# A nanobody against a bacterial eL8/eL30/eS12/Gadd45 domain protein

The target is a bacterial ribosomal protein eL8/eL30/eS12/Gadd45 domain-containing protein, or possibly one domain of it: MNEAKIRTLLGLARRARKLAVGASAVEAHLRKQAIYLILLAEDAGANKERKLQNQLTSLQLKCPVIRYANKHDLGEILNHPDVAIIGVLDRHFADGIIMHAHFDGK

The starting nanobody, numbered sequentially along its chain: QVQLVETGGGLVQAGGSLRLSCVASGGTFSDYVMGWFRQAPGKERDFVAGIINSNGSAYYQDSVKGRFTISRDNAKNTVYLQMNSLKPEDTAVYYCKAERLRTVSQREPYDVWGRGTLVTVSS

Predicted starting complex, target first:
């Protein structure tokens, strides 16, 4: 995982207004089928994970999920209080994050 | 569980071309991110190229950009690496790798490697 490149992409996506930040925003954009990738803080907790799975199953969506950082680190990147969940609203940002999460540093 | 088989390696003169194939069996092909890595003698395994099977988005190591092309055929469950303008420094064992895109219910991604195919580029 190339954490530096992922952080850069998240910063660019935030400035481009291509992030859904927090559970309510993620839920709203999932219903619109506007999310290409979900980032979940490693310390988000089992209840949030279960709720997300139920939402994806109910909507019949196969949205990819990456566990990245913790709530504090995501909050710092996004200039917000602790952030447990983020939706990426742009295919190019999402694909870049996916590639740097899977094929870097192995 | 997915299994990967590489073919297409061999001996080729510098400046030549080869096409590697990686056939994936088991699992749902479009759920994977797949790619090629290579390991030269005495070196660590290095990323070469990757592709998101569902949409075809491709990524390349800088040293192969413009010479190598990764592609996939979802109907054949196959990822290809077209290697053109080959150089002696491209000599390596080429490995196919697959990582499943995680869903919320999956605790760890299961990455799978092929057994590799040898590419030798002679001067």
């Amino acid at each position: 995982m190339n954490e530096a490149k992922i952080r850069t992409l998240l910063g660019l996506a935030r400035r481009a207004r291509k992030l859904a930040v927090g559970a309510s925003a993620v839920e709203a954009h999932l219903r619109k089928q506007a999310i290409y990738l979900i980032l979940l803080a490693e310390d988000a907790g089992a209840n949030k994970e279960r709720k997300l799975q139920n939402q994806l199953t109910s909507l019949q969506l196969k949205c990819p999920v990456i566990r990245y950082a913790n709530k504090h680190d995501l909050g710092e990147i996004l200039n917000h209080p602790d952030v447990a969940i983020i939706g990426v609203l742009d295919r190019h940002f999402a694909d870049g994050i996916i590639m740097h999460a899977h094929f870097d540093g192995k | 569980q997915v299994q990967l088989v590489e073919t297409g390696g061999g001996l080729v003169q510098a400046g030549g071309s080869l096409r590697l194939s990686c056939v994936a069996s088991g699992g749902t092909f479009s759920d994977y991110v797949m790619g090629w890595f290579r390991q030269a003698p005495g070196k660590e395994r290095d990323f070469v190229a990757g592709i998101i099977n569902s949409n075809g988005s491709a990524y390349y190591q800088d040293s192969v950009k413009g010479r190598f092309t990764i592609s996939r055929d979802n109907a054949k469950n196959t990822v290809y690496l077209q290697m053109n303008s080959l150089k002696p420094e491209d000599t390596a064992v080429y490995y196919c790798k697959a990582e499943r895109l995680r869903t919320v219910s999956q605790r760890e991604p299961y990455d799978v490697w092929g057994r590799g195919t040898l590419v030798t580029v002679s001067s």

Every structure and binding effect here is predicted by computation, and none is measured experimentally.

## CDR3 beside the target's Q53

Is S105T a predicted improvement or a regression in binding over the starting design? An improvement. In CDR3, the binder's S105 rests against the target's Q53 and hydrogen-bonds to it through the backbone. Threonine keeps the packing without that bond. Nearby, the binder's R107 gains contact with the target's R67, while its V104 leaves the target's V65. The branched side chain may help by adjusting the loop's shape. This variant becomes the parent, the best design so far, on which substitutions are made.

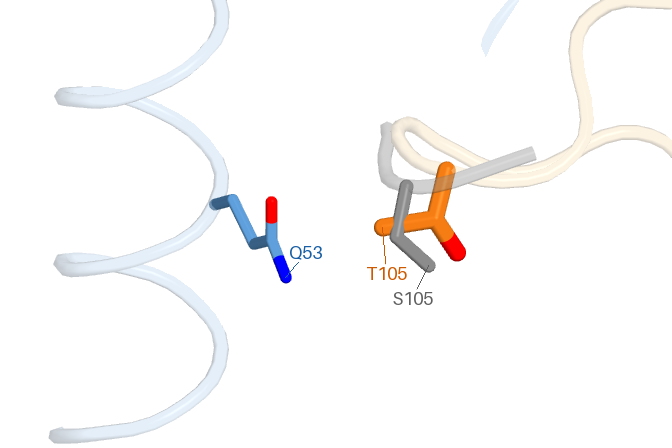
S105T beside the target's Q53, with the old side chain in gray, the new one in orange and target residues in blue. The close-ups each come from a single predicted structure, whose polar contacts are dashed; the description keeps to bonds found in a majority of the models.

## Along the target's D95 to F103

Is I52E expected to enhance or reduce affinity? To reduce it, by a large margin. In CDR2, the parent's I52 lies against D95 and I98 on a target helix. The variant has no reliably modelled pose, so its contacts are unknown. A likely cause is that glutamate removes hydrophobic packing and brings a negative charge close to the target's D95. The parent stays.

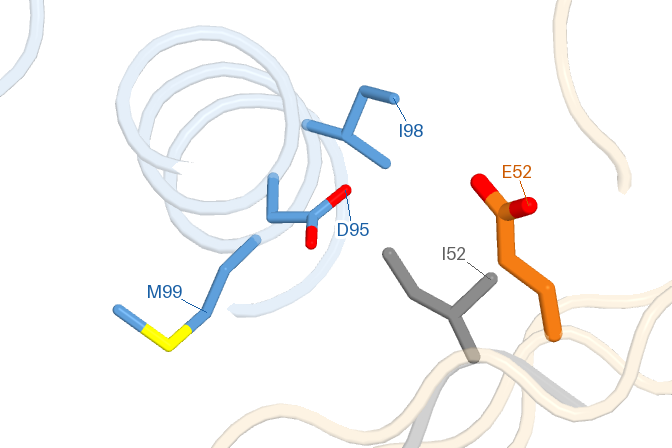
I52E with the target's D95, I98 and M99.

Is the G35A variant predicted to be a better binder than the parent? No, they are on par. The binder's G35, in CDR1, only grazes the target's F103, whereas alanine's methyl group settles against the ring. The added contact brings no clear benefit, and glycine is retained.

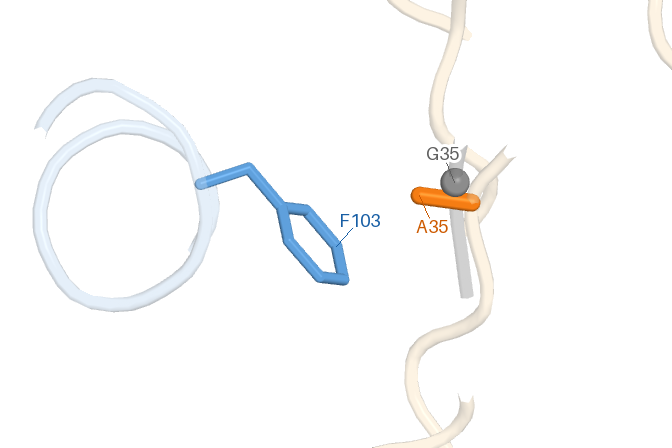
G35A next to the target's F103.

Would I52E together with E99V help or hurt the modelled interaction? Hurt, and badly. In the parent, I52 meets the target's D95 and I98, while E99 in CDR3 lies against the target's H102 and hydrogen-bonds to it. The variant cannot be placed on the target with confidence. Valine could not make that side-chain bond, but I52E alone already causes a large drop, so the effect of E99V is unknown. Neither is kept.

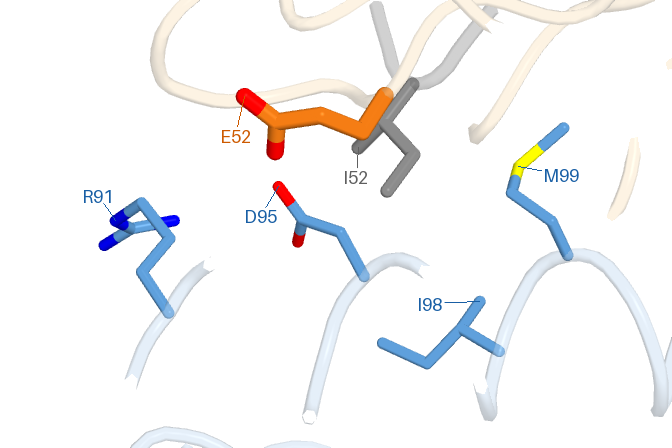
I52E in the double variant, with the target's R91, D95, I98 and M99.

## The contacts of CDR3 and CDR2

Does V104L weaken or strengthen the binder's predicted grip? Neither; it is essentially unchanged. The parent's V104, in CDR3, nestles against the target's L52, Q53 and L56. Leucine trades L56 for the target's V65 and keeps a backbone hydrogen bond to the target's R67. Meanwhile, the binder's R102 gains a backbone bond to the target's H102, and its T105 leaves Q53. These exchanges seem to balance, and valine stays.

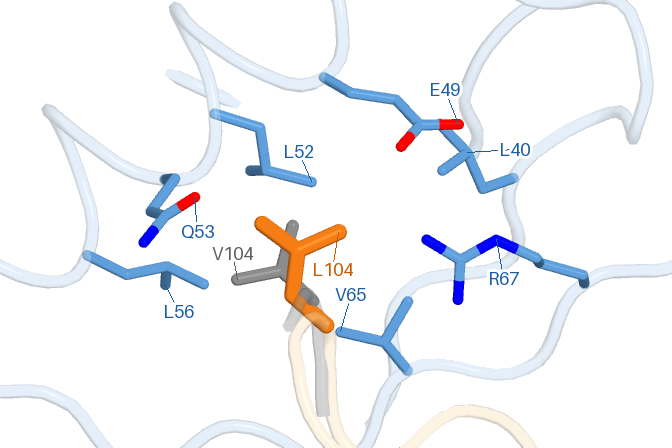
V104L among the target's L40, E49, L52, Q53, L56, V65 and R67.

In computed binding, is S57R an improvement or a regression? A regression. The binder's S57, in CDR2, both touches the target's D95 and hydrogen-bonds to it. Arginine keeps the contact but loses the bond, and forms no salt bridge despite its opposite charge. A short hydroxyl side chain probably fits the distance to this carboxylate better. Serine is retained.

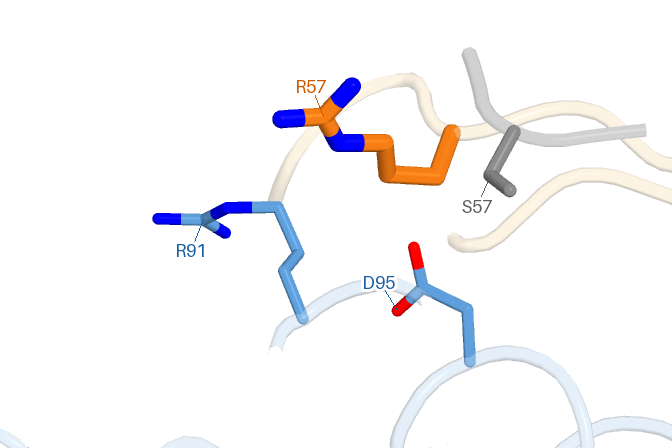
S57R with the target's R91 and D95.

Is Q106V expected to raise or lower affinity? To raise it. Glutamine and valine at this CDR3 position both merely brush the target's R67, and the changes appear in neighboring residues. The binder's R102 gains packing against the target's I66 and a backbone hydrogen bond to H102, and the binder's T103 gains a backbone bond to R67. The binder's L101 and T105 lose contact with the target's I98 and Q53, respectively. Valine may favor a loop shape that sits better along the target's strand. Q106V joins the parent.

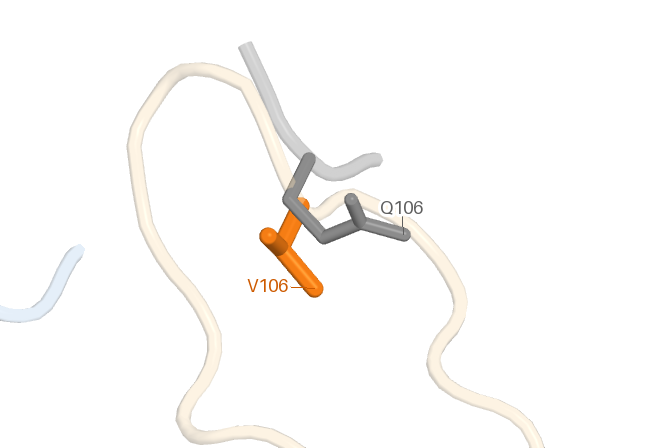
Q106V, with no target residue close enough to be drawn.

Does R102Q make a better binder than the parent, according to the prediction? No, a poorer one. The parent's R102 pairs backbone to backbone with the target's strand residue V65, lies against the target's I66 and H102, and bonds to H102 through its backbone. Glutamine keeps only the V65 pairing, perhaps because it is too short to supply the same packing. A new salt bridge from the binder's D31 to the target's K62 and a backbone bond from its V106 to the target's R67 do not compensate. Arginine stays.

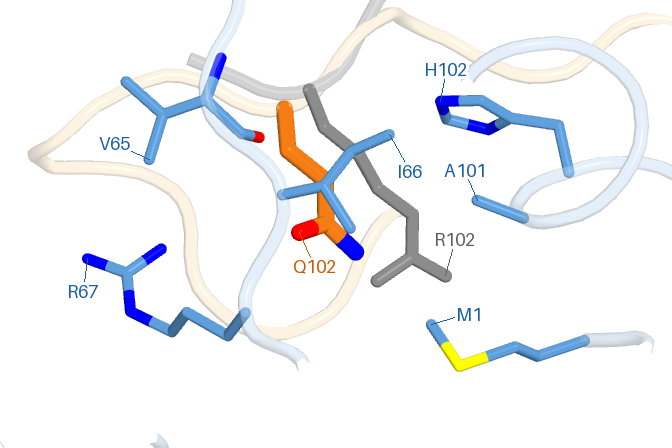
R102Q with the target's M1, V65, I66, R67, A101 and H102.

## Around the target's M99 and F103

Would Y59V help or hurt the predicted interaction? Neither, really. The binder's Y59, in CDR2, covers the target's G96, M99 and H100 and hydrogen-bonds to H100. Valine reaches only M99, which suggests that the ring's other contacts add little overall. The parent keeps tyrosine.

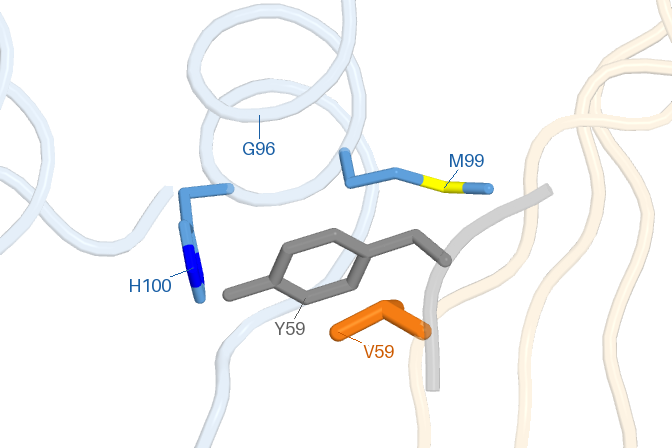
Y59V with the target's G96, M99 and H100.

Does M34W loosen or tighten the modelled grip? It loosens it greatly. Either side chain at this CDR1 position has only marginal contact with the target's F103. In the variant, the binder's R102 loses its packing with the target's I66 and H102 and its backbone bond to H102, although the binder's Y59 and L101 gain contact with the target's D95 and H102, respectively. Position 34 usually points into a nanobody's core, so bulky tryptophan may disturb the loops from beneath. It is not carried forward.

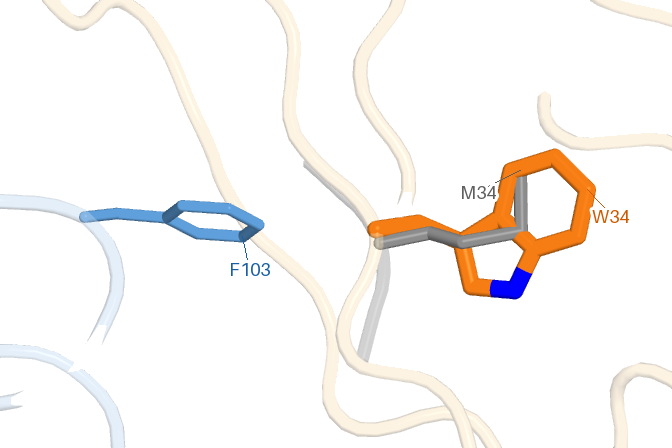
M34W near the target's F103.

Is K97W an improvement or a regression in predicted binding? A large regression. At the base of CDR3, the binder's K97 lies against the target's F103. With tryptophan, no dependable pose emerges. An aromatic partner can suit phenylalanine, but this site may lack room for a rigid double ring in place of a flexible chain. Lysine stays.

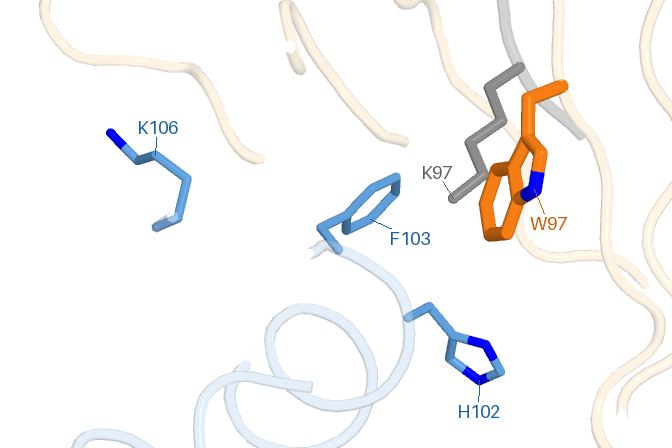
K97W with the target's H102, F103 and K106.

## The periphery and the target's charged residues

Are D31N and Y110S together expected to enhance or reduce affinity? To enhance it. The binder's position 31 is in CDR1 and position 110 is in CDR3. Neither holds a consistent contact with the target before or after, so the contacts do not explain the gain. The pair removes a negative charge and an aromatic ring, and neither substitution can be credited alone. Both enter the parent.

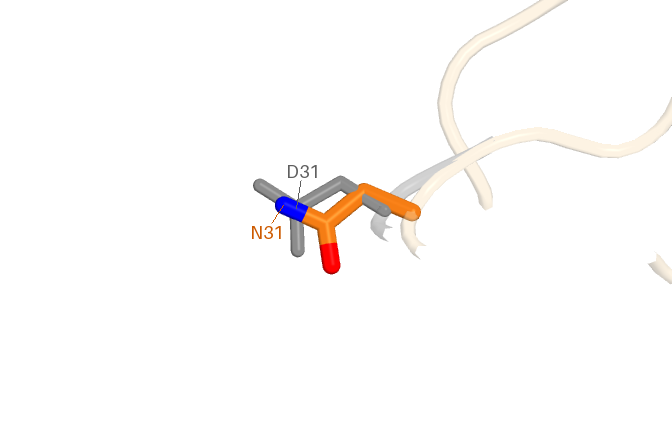
D31N in the double variant, with no target residue near enough to be drawn.

Is a variant with N55D and S57I predicted to bind better than the parent? No, it is predicted to bind less well. In the parent's CDR2, N55 and S57 both hydrogen-bond to the target's D95. Aspartate instead forms a salt bridge with the target's R91 while placing its negative charge near D95, and isoleucine simply leans on D95. Lost hydrogen bonding would fit the S57R result, and repulsion may add to it, but the effects cannot be separated. Neither is kept.

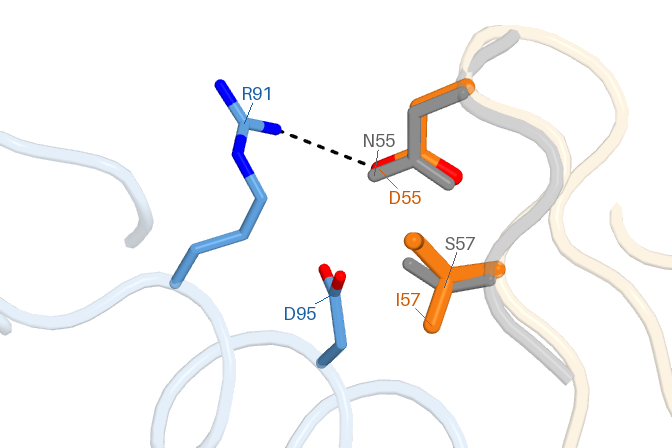
N55D and S57I with the target's R91 and D95.

## CDR3 along the target's V65 to R67 strand

Would R107G help or hurt the computed interaction? Hurt, severely. The binder's R107 forms a salt bridge with the target's E49 and rests against the target's R67 despite their like charges. Glycine makes no lasting contact. The binder's T103 and V104 also lose their backbone bonds to R67, and V104 leaves the target's L56. Arginine seems to anchor this stretch of loop, and glycine's flexibility may loosen it further. The parent is unchanged.

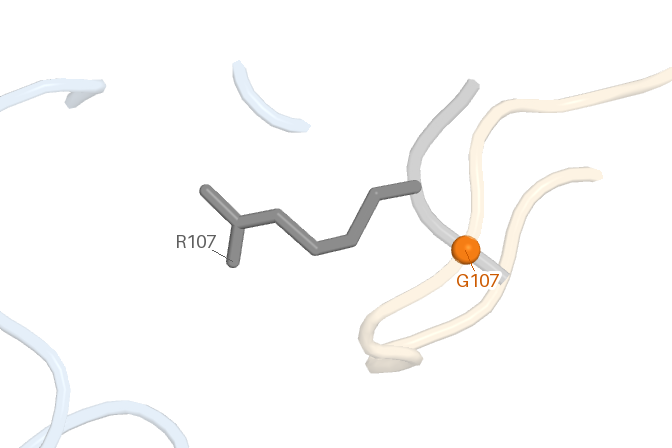
R107G, with the parent laid onto the variant's pose and no target residue close enough to be drawn.

Does R102G weaken or strengthen the predicted grip? It weakens it greatly. Like glutamine, glycine keeps the backbone pairing with the target's V65 but loses arginine's contacts with the target's I66 and H102. The binder's V104 shifts from the target's L56 to E49 and L52, and its T105 regains the target's Q53. Both replacements suggest that the long side chain matters, and extra backbone freedom may explain glycine's larger drop. Arginine is retained.

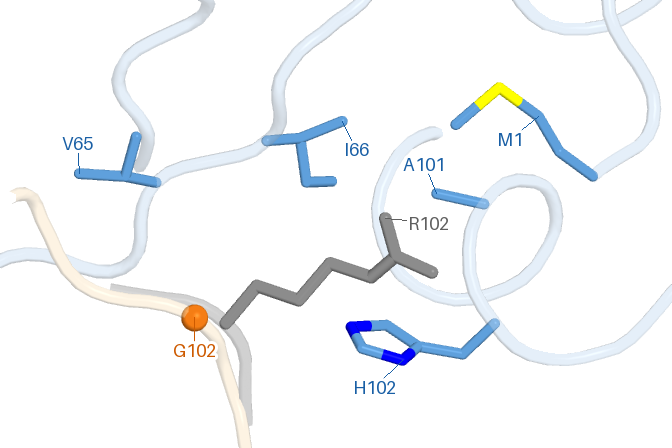
R102G with the target's M1, V65, I66, A101 and H102.

## CDR1 and CDR2 facing the target's D95 to H102 helix

In modelled binding, is V33Q with N55H an improvement or a regression? A large regression. The parent's V33, in CDR1, sits against the target's H102 and F103, and its N55 hydrogen-bonds to the target's D95. The variant yields no trustworthy pose. Glutamine may be too long and polar for valine's place, and histidine may miss the hydrogen bond, but either or both could be responsible. Both are set aside.

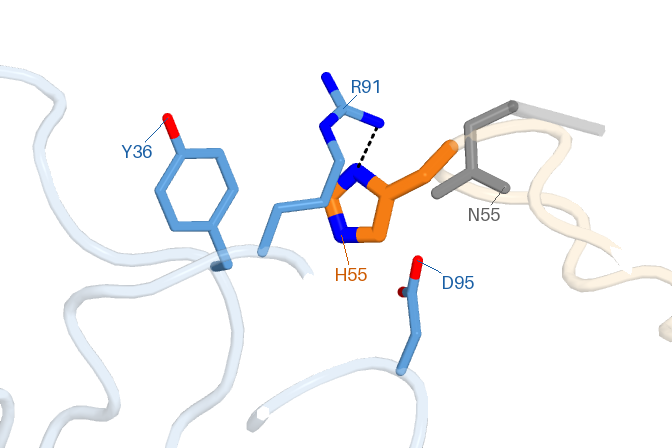
N55H in the double variant, with the target's Y36, R91 and D95.

Is I51M expected to raise or lower affinity? To lower it. At this CDR2 position, isoleucine and methionine both scarcely reach the target's M99, so the contacts offer no explanation. The branched isoleucine may support the loop from within better than flexible methionine does. The parent keeps I51.

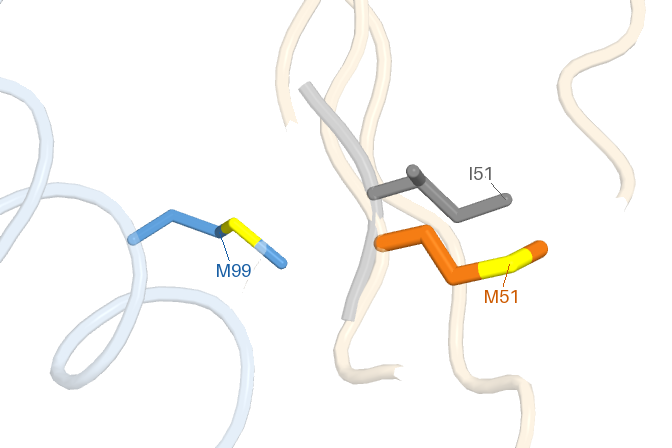
I51M near the target's M99.

## The whole interface

The best design carries D31N, S105T, Q106V and Y110S. It is predicted to bind far better than the starting nanobody, and its interface is modelled with confidence.

Its sequence is: QVQLVETGGGLVQAGGSLRLSCVASGGTFSNYVMGWFRQAPGKERDFVAGIINSNGSAYYQDSVKGRFTISRDNAKNTVYLQMNSLKPEDTAVYYCKAERLRTVTVREPSDVWGRGTLVTVSS

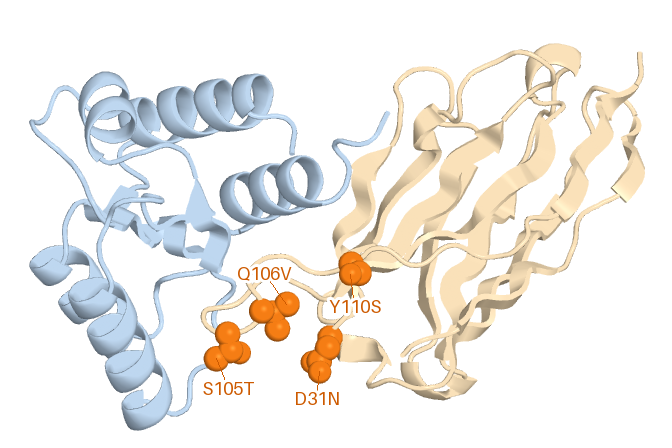
The final complex, with the target in pale blue, the binder in pale orange and the side chains that differ from the start as orange spheres.

Along the target's V65 to R67 strand, the predictions favor a CDR3 that offers backbone hydrogen bonds from positions 102, 103 and 104. They favor arginine at binder position 102, reaching the target's I66 and H102, and at 107, pairing with the target's E49. Valine and leucine serve about equally at 104.

On the target's D95 to H102 helix, the predictions favor a hydrophobic residue at binder position 52 and small, neutral hydrogen-bond donors at 55 and 57, directed at D95. The binder's V33, F37, F47 and K97 surround the target's F103, and its E99 bonds to the target's H102, although of these only K97 is tested alone. Binder position 35 tolerates alanine, and 59 tolerates valine.

The predictions disfavor negative charge near the target's D95, the loss of hydrogen bonds to it, tryptophan at binder position 34 or 97, methionine at 51, and shorter side chains at 102 or 107. They favor preserving the main contacts and varying the residues around them, since all the retained substitutions lie at positions with little or no direct contact in the final model.